The target is a DUF1844 domain-containing protein from a Desulfobacteraceae bacterium, and the sequence here may be just one domain of it. The site is a largely hydrophobic helical surface bordered by loops, and the binder is a 90-residue helical minibinder. Every structure and every verdict on binding below is predicted, with nothing measured.

Target sequence: MKKDTDGRENGAAKETARPPLPEVNFSSFIFSLSSTALFHLGEIADPQTGEKKQDLPLAKHSIDTLGMLREKTKGNLSREEEKFLESILTELRLRYVKLTK

Starting binder: SPSPSIVDRMISFFKKLLKVLKKENPDGDPFEKLDEVMQAIQSNPELMEIFLAILSGESIEDAKEKLLKLEENNPEYAEPLRAILEVLTQ

The predicted pose of the binder on its target:
């Protein structure tokens, strides 16, 4: 039984009635993981109350996932993709270290 | 002089977005509303592309124009698009 993901578009929003799936591209995936990490680092707080959703173990998990993706994709990214991932990963790691020391 | 990093721009955007969302829904949890906006960005490829251009420091005016056109064609994203547009107007 061969099939399954055969490239048929099931994301045509007007036809399927379910929310469209994200475009499959590397930068969108990296953005999703980096946003998750950033919120769990607690750098973004409620501007009126000061409350934040800090969860450093979850932030580290997202950052480590980005690191694994960099290793698994080494040599296979466009120049723009590589620069985007490297910039994000470097910055998030620095912020994580500052919060844990 | 160094320009803001992509992460710096993400932080600035999310802080402004939380302010907009809290002001528009003072009794609600602005992080819950922000999650809805984030889901919209991740679920619409054109919106993601516009957003990445904003994070890369490209023209804010071009981004606003594209967002307005996207809103016309995608009414299910009207609420998150309006919030993003409000951030860009500040």

At the start, binder helix 1 lays I6, V7, M10, I11 and F14 across a target surface that includes F31, L38, I44, F84 and I88. Helices 2 and 3 gather binder M38, M48, F51 and L55 around target F31. Each step modifies the best design so far, which we call the reference.

Step 1 combines V7L and F31G. V7 in helix 1 rests against target L38, E91 and R95, while the binder's own F31, in helix 2, touches target D46. The pair comes out ahead in the prediction and becomes the reference. Leucine keeps the valine's partners and also reaches target I88 and L92, and the glycine only grazes target P47 and Q48. A fuller pocket could explain the gain, as could removing a bulky ring beside the target loop.

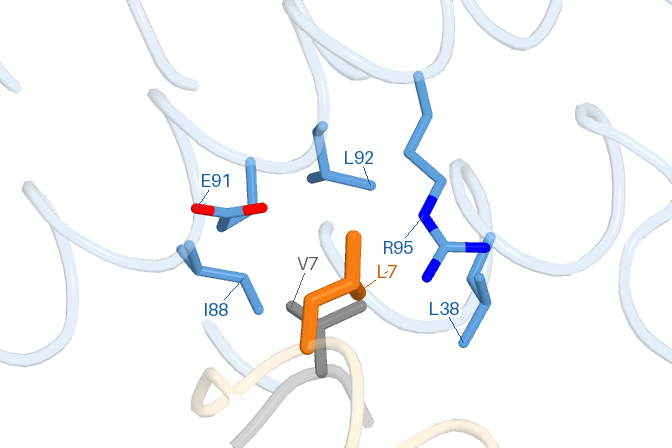
V7L among target L38, I88, E91, L92 and R95, with the old side chain gray, the new one orange and target residues blue. Dashes in these pictures mark polar contacts in a single prediction; the text counts only contacts that most of the models share.

Step 2 tries Q42K and L52H. Q42 in helix 2 touches target P22 and F31 and shares a backbone hydrogen bond with E23; L52 in helix 3 leans on target F84. These substitutions are expected to hurt badly and are dropped. Lysine contacts target S28 instead, histidine stays on F84, and binder M48 loses target F31. Either polar newcomer may be a poor neighbor for an aromatic ring.

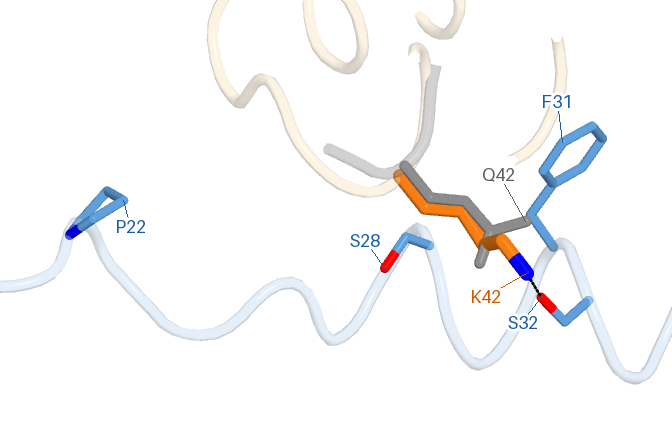
Q42K beside target P22, S28, F31 and S32.

Step 3 makes K15E and L18Q in helix 1, where K15 lies near the like-charged target K52 and L18 touches target P47. The design comes out ahead in the prediction, and both substitutions are carried forward. E15 forms a salt bridge with target K52, and Q18 hydrogen-bonds to the backbone of target A45. Relieved repulsion and a new loop anchor are both plausible reasons, even though binder Q42 loses its backbone bond.

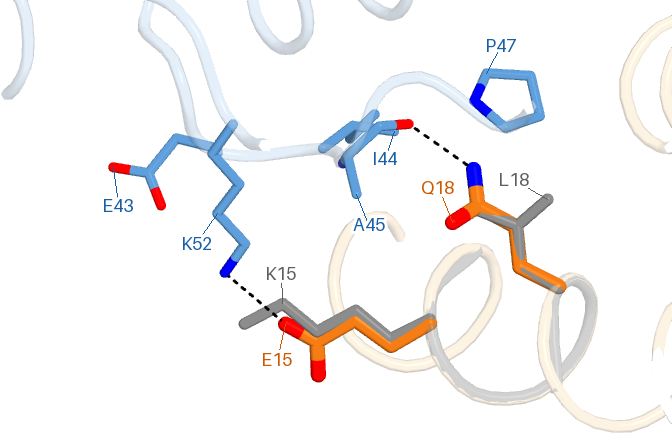
L18Q and K15E near target E43, I44, A45, P47 and K52, with the old binder laid onto the new pose.

Step 4 introduces Q42W and N74W. Q42 now sits against target S28, while N74, in a binder loop, has no stable contact. The prediction puts this variant far behind, so the reference stands. W42 meets target S32, W74 remains unengaged, and binder P30 loses target P47. Excess bulk at 42 seems the likelier cause, though the pair does not isolate it.

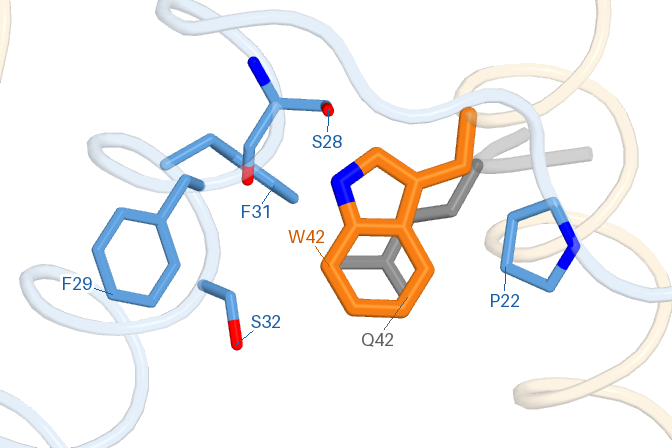
Q42W with target P22, S28, F29, F31 and S32.

Step 5 is E46Q, at a helix 3 position with no lasting target contact. It comes out about level in the prediction and is not kept. Glutamine finds no partner either, so this charge probably matters little to the interface.

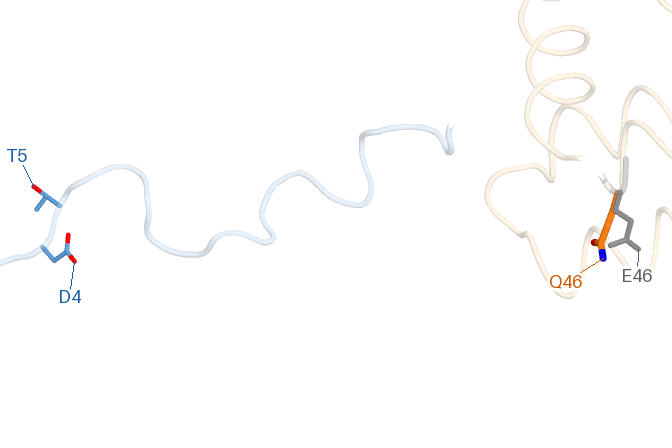
E46Q, shown with target D4 and T5.

Step 6 applies Q42I to the glutamine lying against target S28. This is expected to help, and it joins the reference. I42 makes a backbone hydrogen bond to target S28 and presses against F31, which binder I41 now reaches too. The gain belongs to this one substitution, probably because a branched hydrocarbon helps enclose the target's ring.

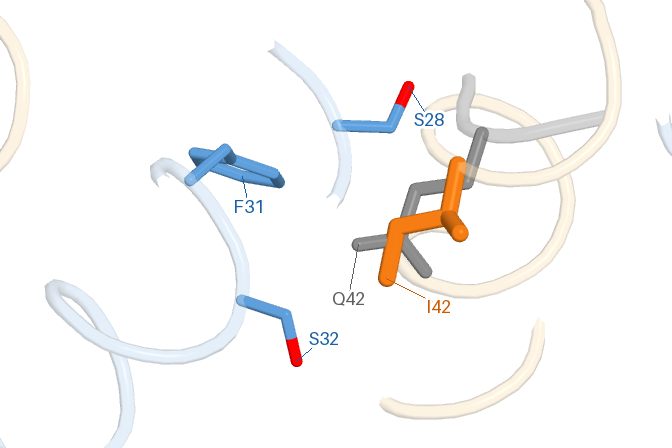
Q42I next to target S28, F31 and S32.

Step 7 pairs D29Y with I41V. D29, in a binder loop, hydrogen-bonds to target Q48, and I41 in helix 2 touches target F31. The variant falls far behind in the prediction and is discarded. Tyrosine trades the hydrogen bond for contact with target G50, valine falls short of F31, and binder Q18 loses its bond to target A45. Both the loop attachment and the hydrophobic packing appear to suffer.

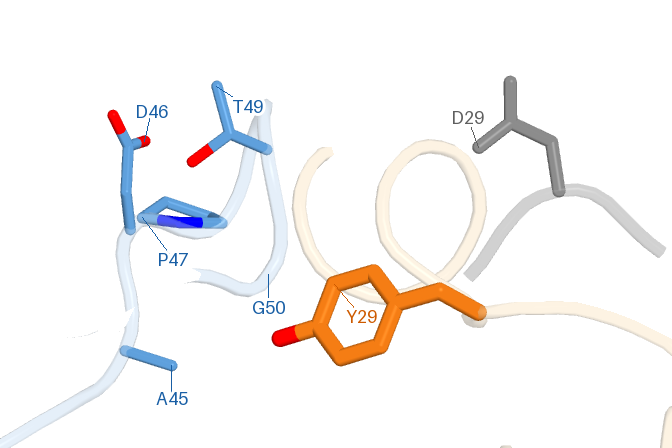
D29Y near target A45, D46, P47, T49 and G50, with the old binder laid onto the new pose.

Step 8, M38Q, replaces another helix 2 residue resting on target F31. It is expected to hurt, so methionine stays. Glutamine only brushes target F31, S35 and P47, and binder F14, Q18 and P30 each give up a contact. An amide of similar length seems unable to replace methionine's nonpolar surface against the ring.

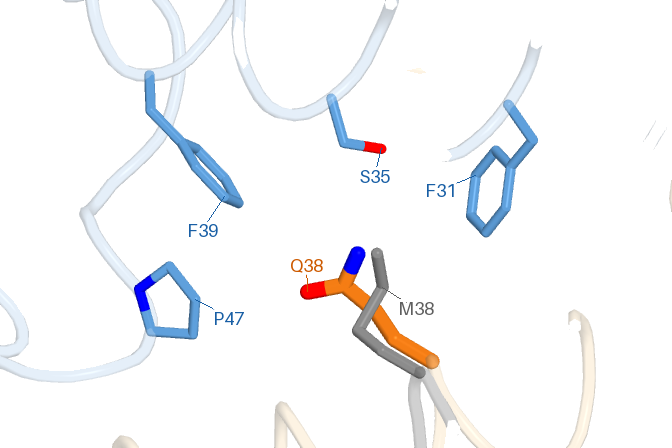
M38Q among target F31, S35, F39 and P47.

Step 9 brings D8M and S43A. D8 in helix 1 forms a salt bridge with target R95, and S43 in helix 2 touches target P22. The prediction is essentially unchanged, and neither is adopted. Methionine skims target E91 and R95, and alanine hardly reaches P22, suggesting that the original contacts contribute little at this stage.

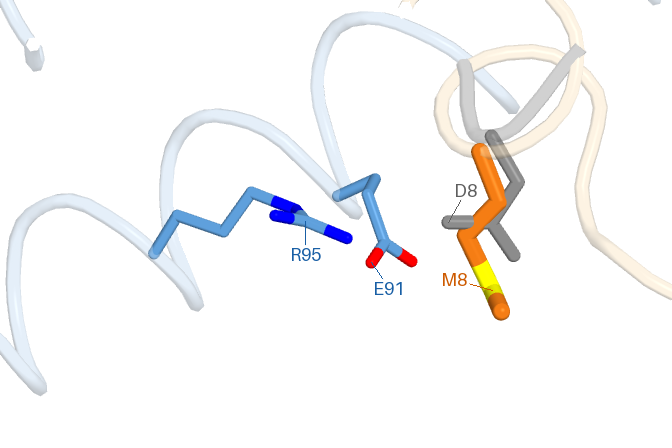
D8M beside target E91 and R95.

Step 10 tests L7W with M48L. L7 occupies the pocket formed by target L38, I88, E91, L92 and R95, while M48 in helix 3 covers target S27, S28 and F31. The pair comes out far behind in the prediction and is rejected. The binder can no longer be placed reliably, so there are no new contacts to interpret. Tryptophan may overfill the pocket, but M48L could also be responsible.

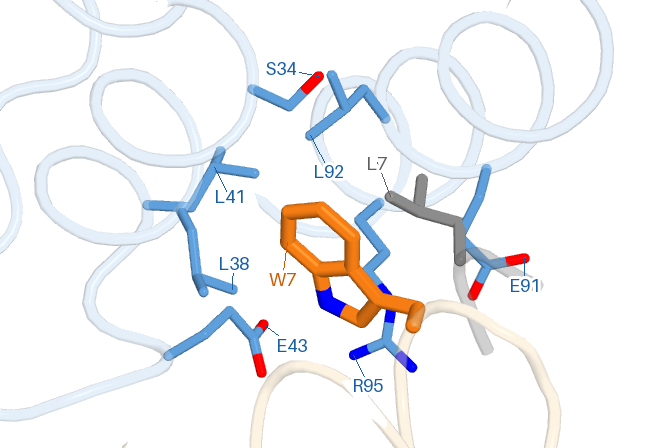
L7W with target S34, L38, L41, E43, E91, L92 and R95.

Step 11 makes L7F in that same pocket and L52E at the contact with target F84. Together they are expected to hurt severely, and the reference holds. Phenylalanine keeps leucine's partners, although binder S5 and I6 lose target E91 and I88, respectively. E52 hydrogen-bonds to target S27 but remains against F84, where partly burying a charge may cost more than the bond returns.

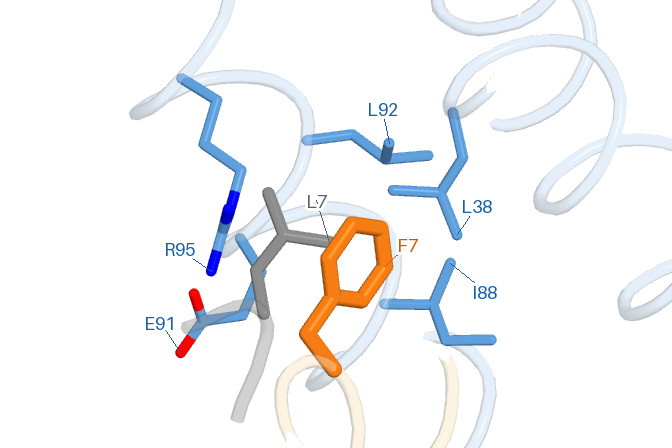
L7F among target L38, I88, E91, L92 and R95.

Step 12 repeats L7F, now with L34Q, replacing a helix 2 leucine that touches target P47. This comes out behind in the prediction and is set aside. F7 additionally reaches target E43 and Q34 stays on target P47, but binder D8 loses its salt bridge. Both L7F variants separate binder I6 from target I88, hinting that the ring disturbs its neighbors. The steeper fall in step 11 may reflect L52E.

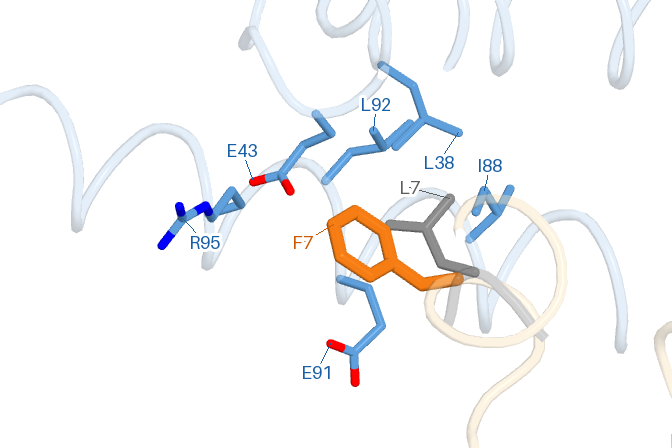
L7F with target L38, E43, I88, E91, L92 and R95.

Step 13 returns the pocket leucine to valine with L7V and adds D62K in helix 4, which has no steady target contact at that position. The result is a near tie in the prediction, so L7 and D62 remain. Valine keeps the pocket contacts except target L92, and K62 stays unengaged. This tolerance suggests that F31G mattered in step 1, although no variant tests it alone.

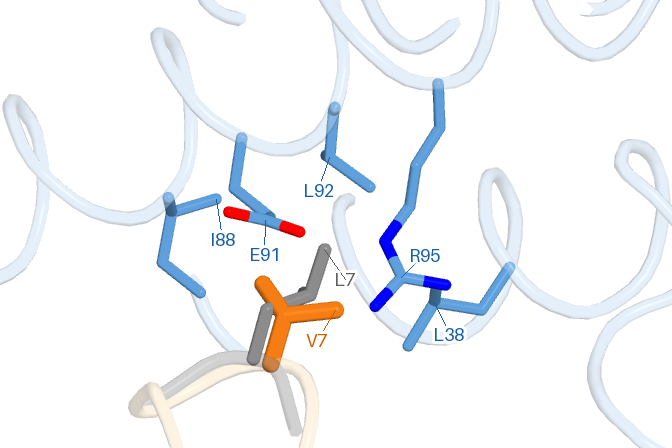
L7V against target L38, I88, E91, L92 and R95.

Step 14 puts I41K and S43M into helix 2, where the old residues touch target F31 and P22, respectively. The prediction leaves this design far behind, and it is not retained. Lysine makes only glancing contact with target S28 and F31, methionine finds no stable partner, and contacts also loosen around the start of binder helix 1. As in step 7, losing isoleucine's packing is a plausible contributor.

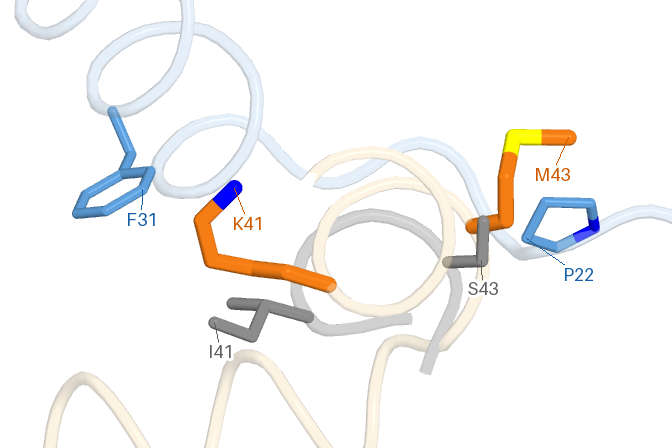
I41K and S43M near target P22 and F31.

Step 15 changes helix 1 with I6W and F14I. I6 lies on target F84, S87 and I88, and F14 on target F31, S35 and I44. The combination is expected to hurt greatly and is dropped. No dependable binding arrangement emerges, so crowding at 6 and a cavity at 14 are only guesses.

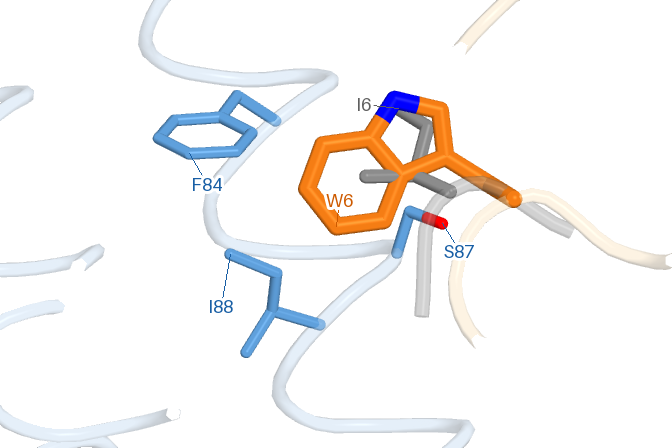
I6W beside target F84, S87 and I88.

Step 16 combines I11V and I42L. I11 in helix 1 touches target L38 and E43, while I42 engages target S28 and F31. The variant comes out behind in the prediction, and both isoleucines stay. Valine retains only target L38. Leucine touches target P22, S28 and F31 and makes a backbone bond with E23, but binder I41 loses target F31 and binder M48 loses target S27. The new contacts may come at the neighbors' expense, or the shorter residue 11 may be the cost.

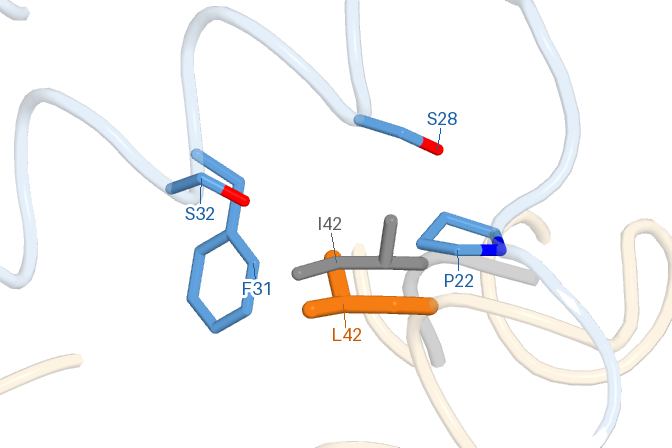
I42L with target P22, S28, F31 and S32.

Step 17 tries M10F and I42V. M10 in helix 1 spans target F31, S34, S35 and L38, and I42 sits as before. A large setback is predicted, leaving the reference in place. Valine preserves the contacts at 42, whereas phenylalanine loses both target serines, and binder Q18 lets go of target A45. A rigid ring probably fits less well than flexible methionine, though I42V may share the blame.

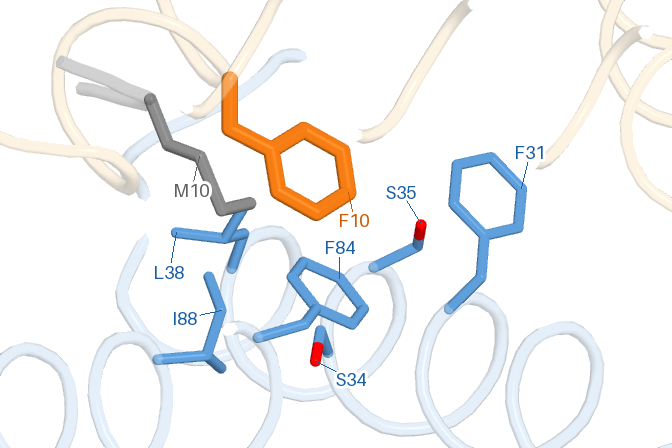
M10F among target F31, S34, S35, L38, F84 and I88.

Step 18, F14Y, adds a hydroxyl to the ring facing target F31, S35 and I44. It is expected neither to help nor to hurt appreciably, and F14 stays. Tyrosine keeps that packing and hydrogen-bonds to target S35, while binder I41 slips off target F31. The bond may merely offset that loss and the cost of taking a hydroxyl out of water.

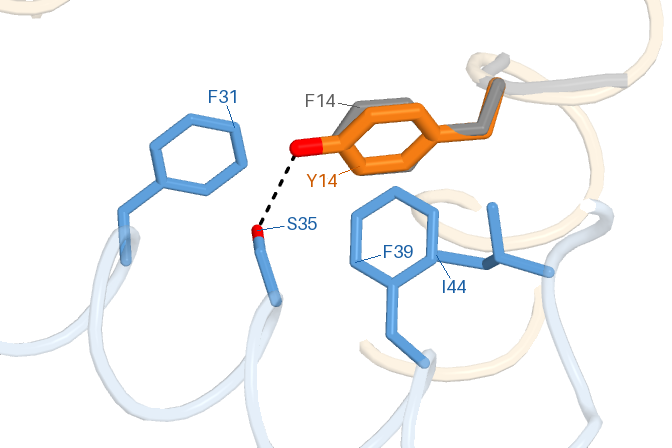
F14Y next to target F31, S35, F39 and I44.

Step 19 pairs L34F with P45N. L34 in helix 2 rests on target P47, and P45 in helix 3 on target E23. The design comes out ahead in the prediction and becomes the reference. F34 reaches target F39 as well as P47. N45 hydrogen-bonds to target N25 and makes a backbone hydrogen bond to E23, whose backbone also pairs with that of binder S43. Either the wider packing or the new bonds, helped by a backbone NH that proline lacks, could explain the gain. It comes despite lost contacts, including binder E15's salt bridge.

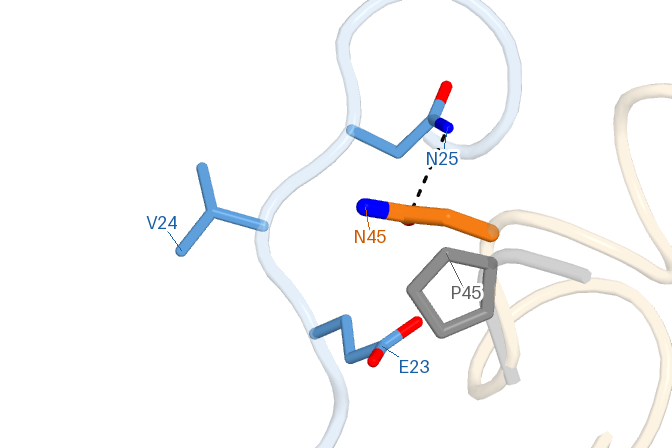
P45N beside target E23, V24 and N25.

The step 19 design is the best overall, carrying V7L, K15E, L18Q, F31G, L34F, Q42I and P45N. It comes out far ahead of the start in the prediction, with a confidently modelled interface.

Final binder: SPSPSILDRMISFFEKLQKVLKKENPDGDPGEKFDEVMQAIISNNELMEIFLAILSGESIEDAKEKLLKLEENNPEYAEPLRAILEVLTQ

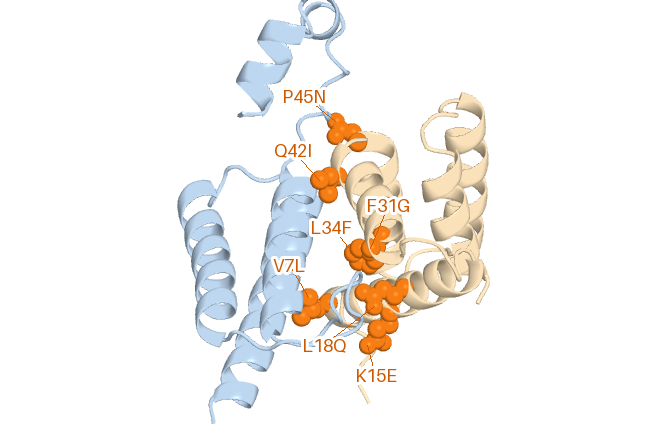
The final complex, with the target pale blue, the binder pale orange and side chains that differ from the start as orange spheres.

The predictions favor a binder that surrounds target F31 with nonpolar side chains, here M10, F14, M38, I41, I42, M48 and F51. The cleanest evidence is for methionine at 38 and isoleucine at 42, each preferred over glutamine, while 14 accepts phenylalanine or tyrosine. The adjoining patch of target L38, F84, I88 and L92 appears to suit medium-sized aliphatic residues: binder I6, I11, L52, and leucine or valine at 7.

Along the target loops, the favored design uses binder Q18 to bond to the backbone of target A45, and binder S43 and N45 to hold target E23, with N45 also bonding to target N25. It has glycine at 31 and an aromatic ring at 34. The salt bridges from binder positions 8 and 15 look dispensable.

The predictions argue against aromatic bulk at binder positions 6, 7, 10 and 42, charged or polar replacements at 38, 41, 42 and 52, and shorter side chains at 11, 14 and 41. Most of these warnings come from paired substitutions, so they are less certain than the preferences for M38 and I42.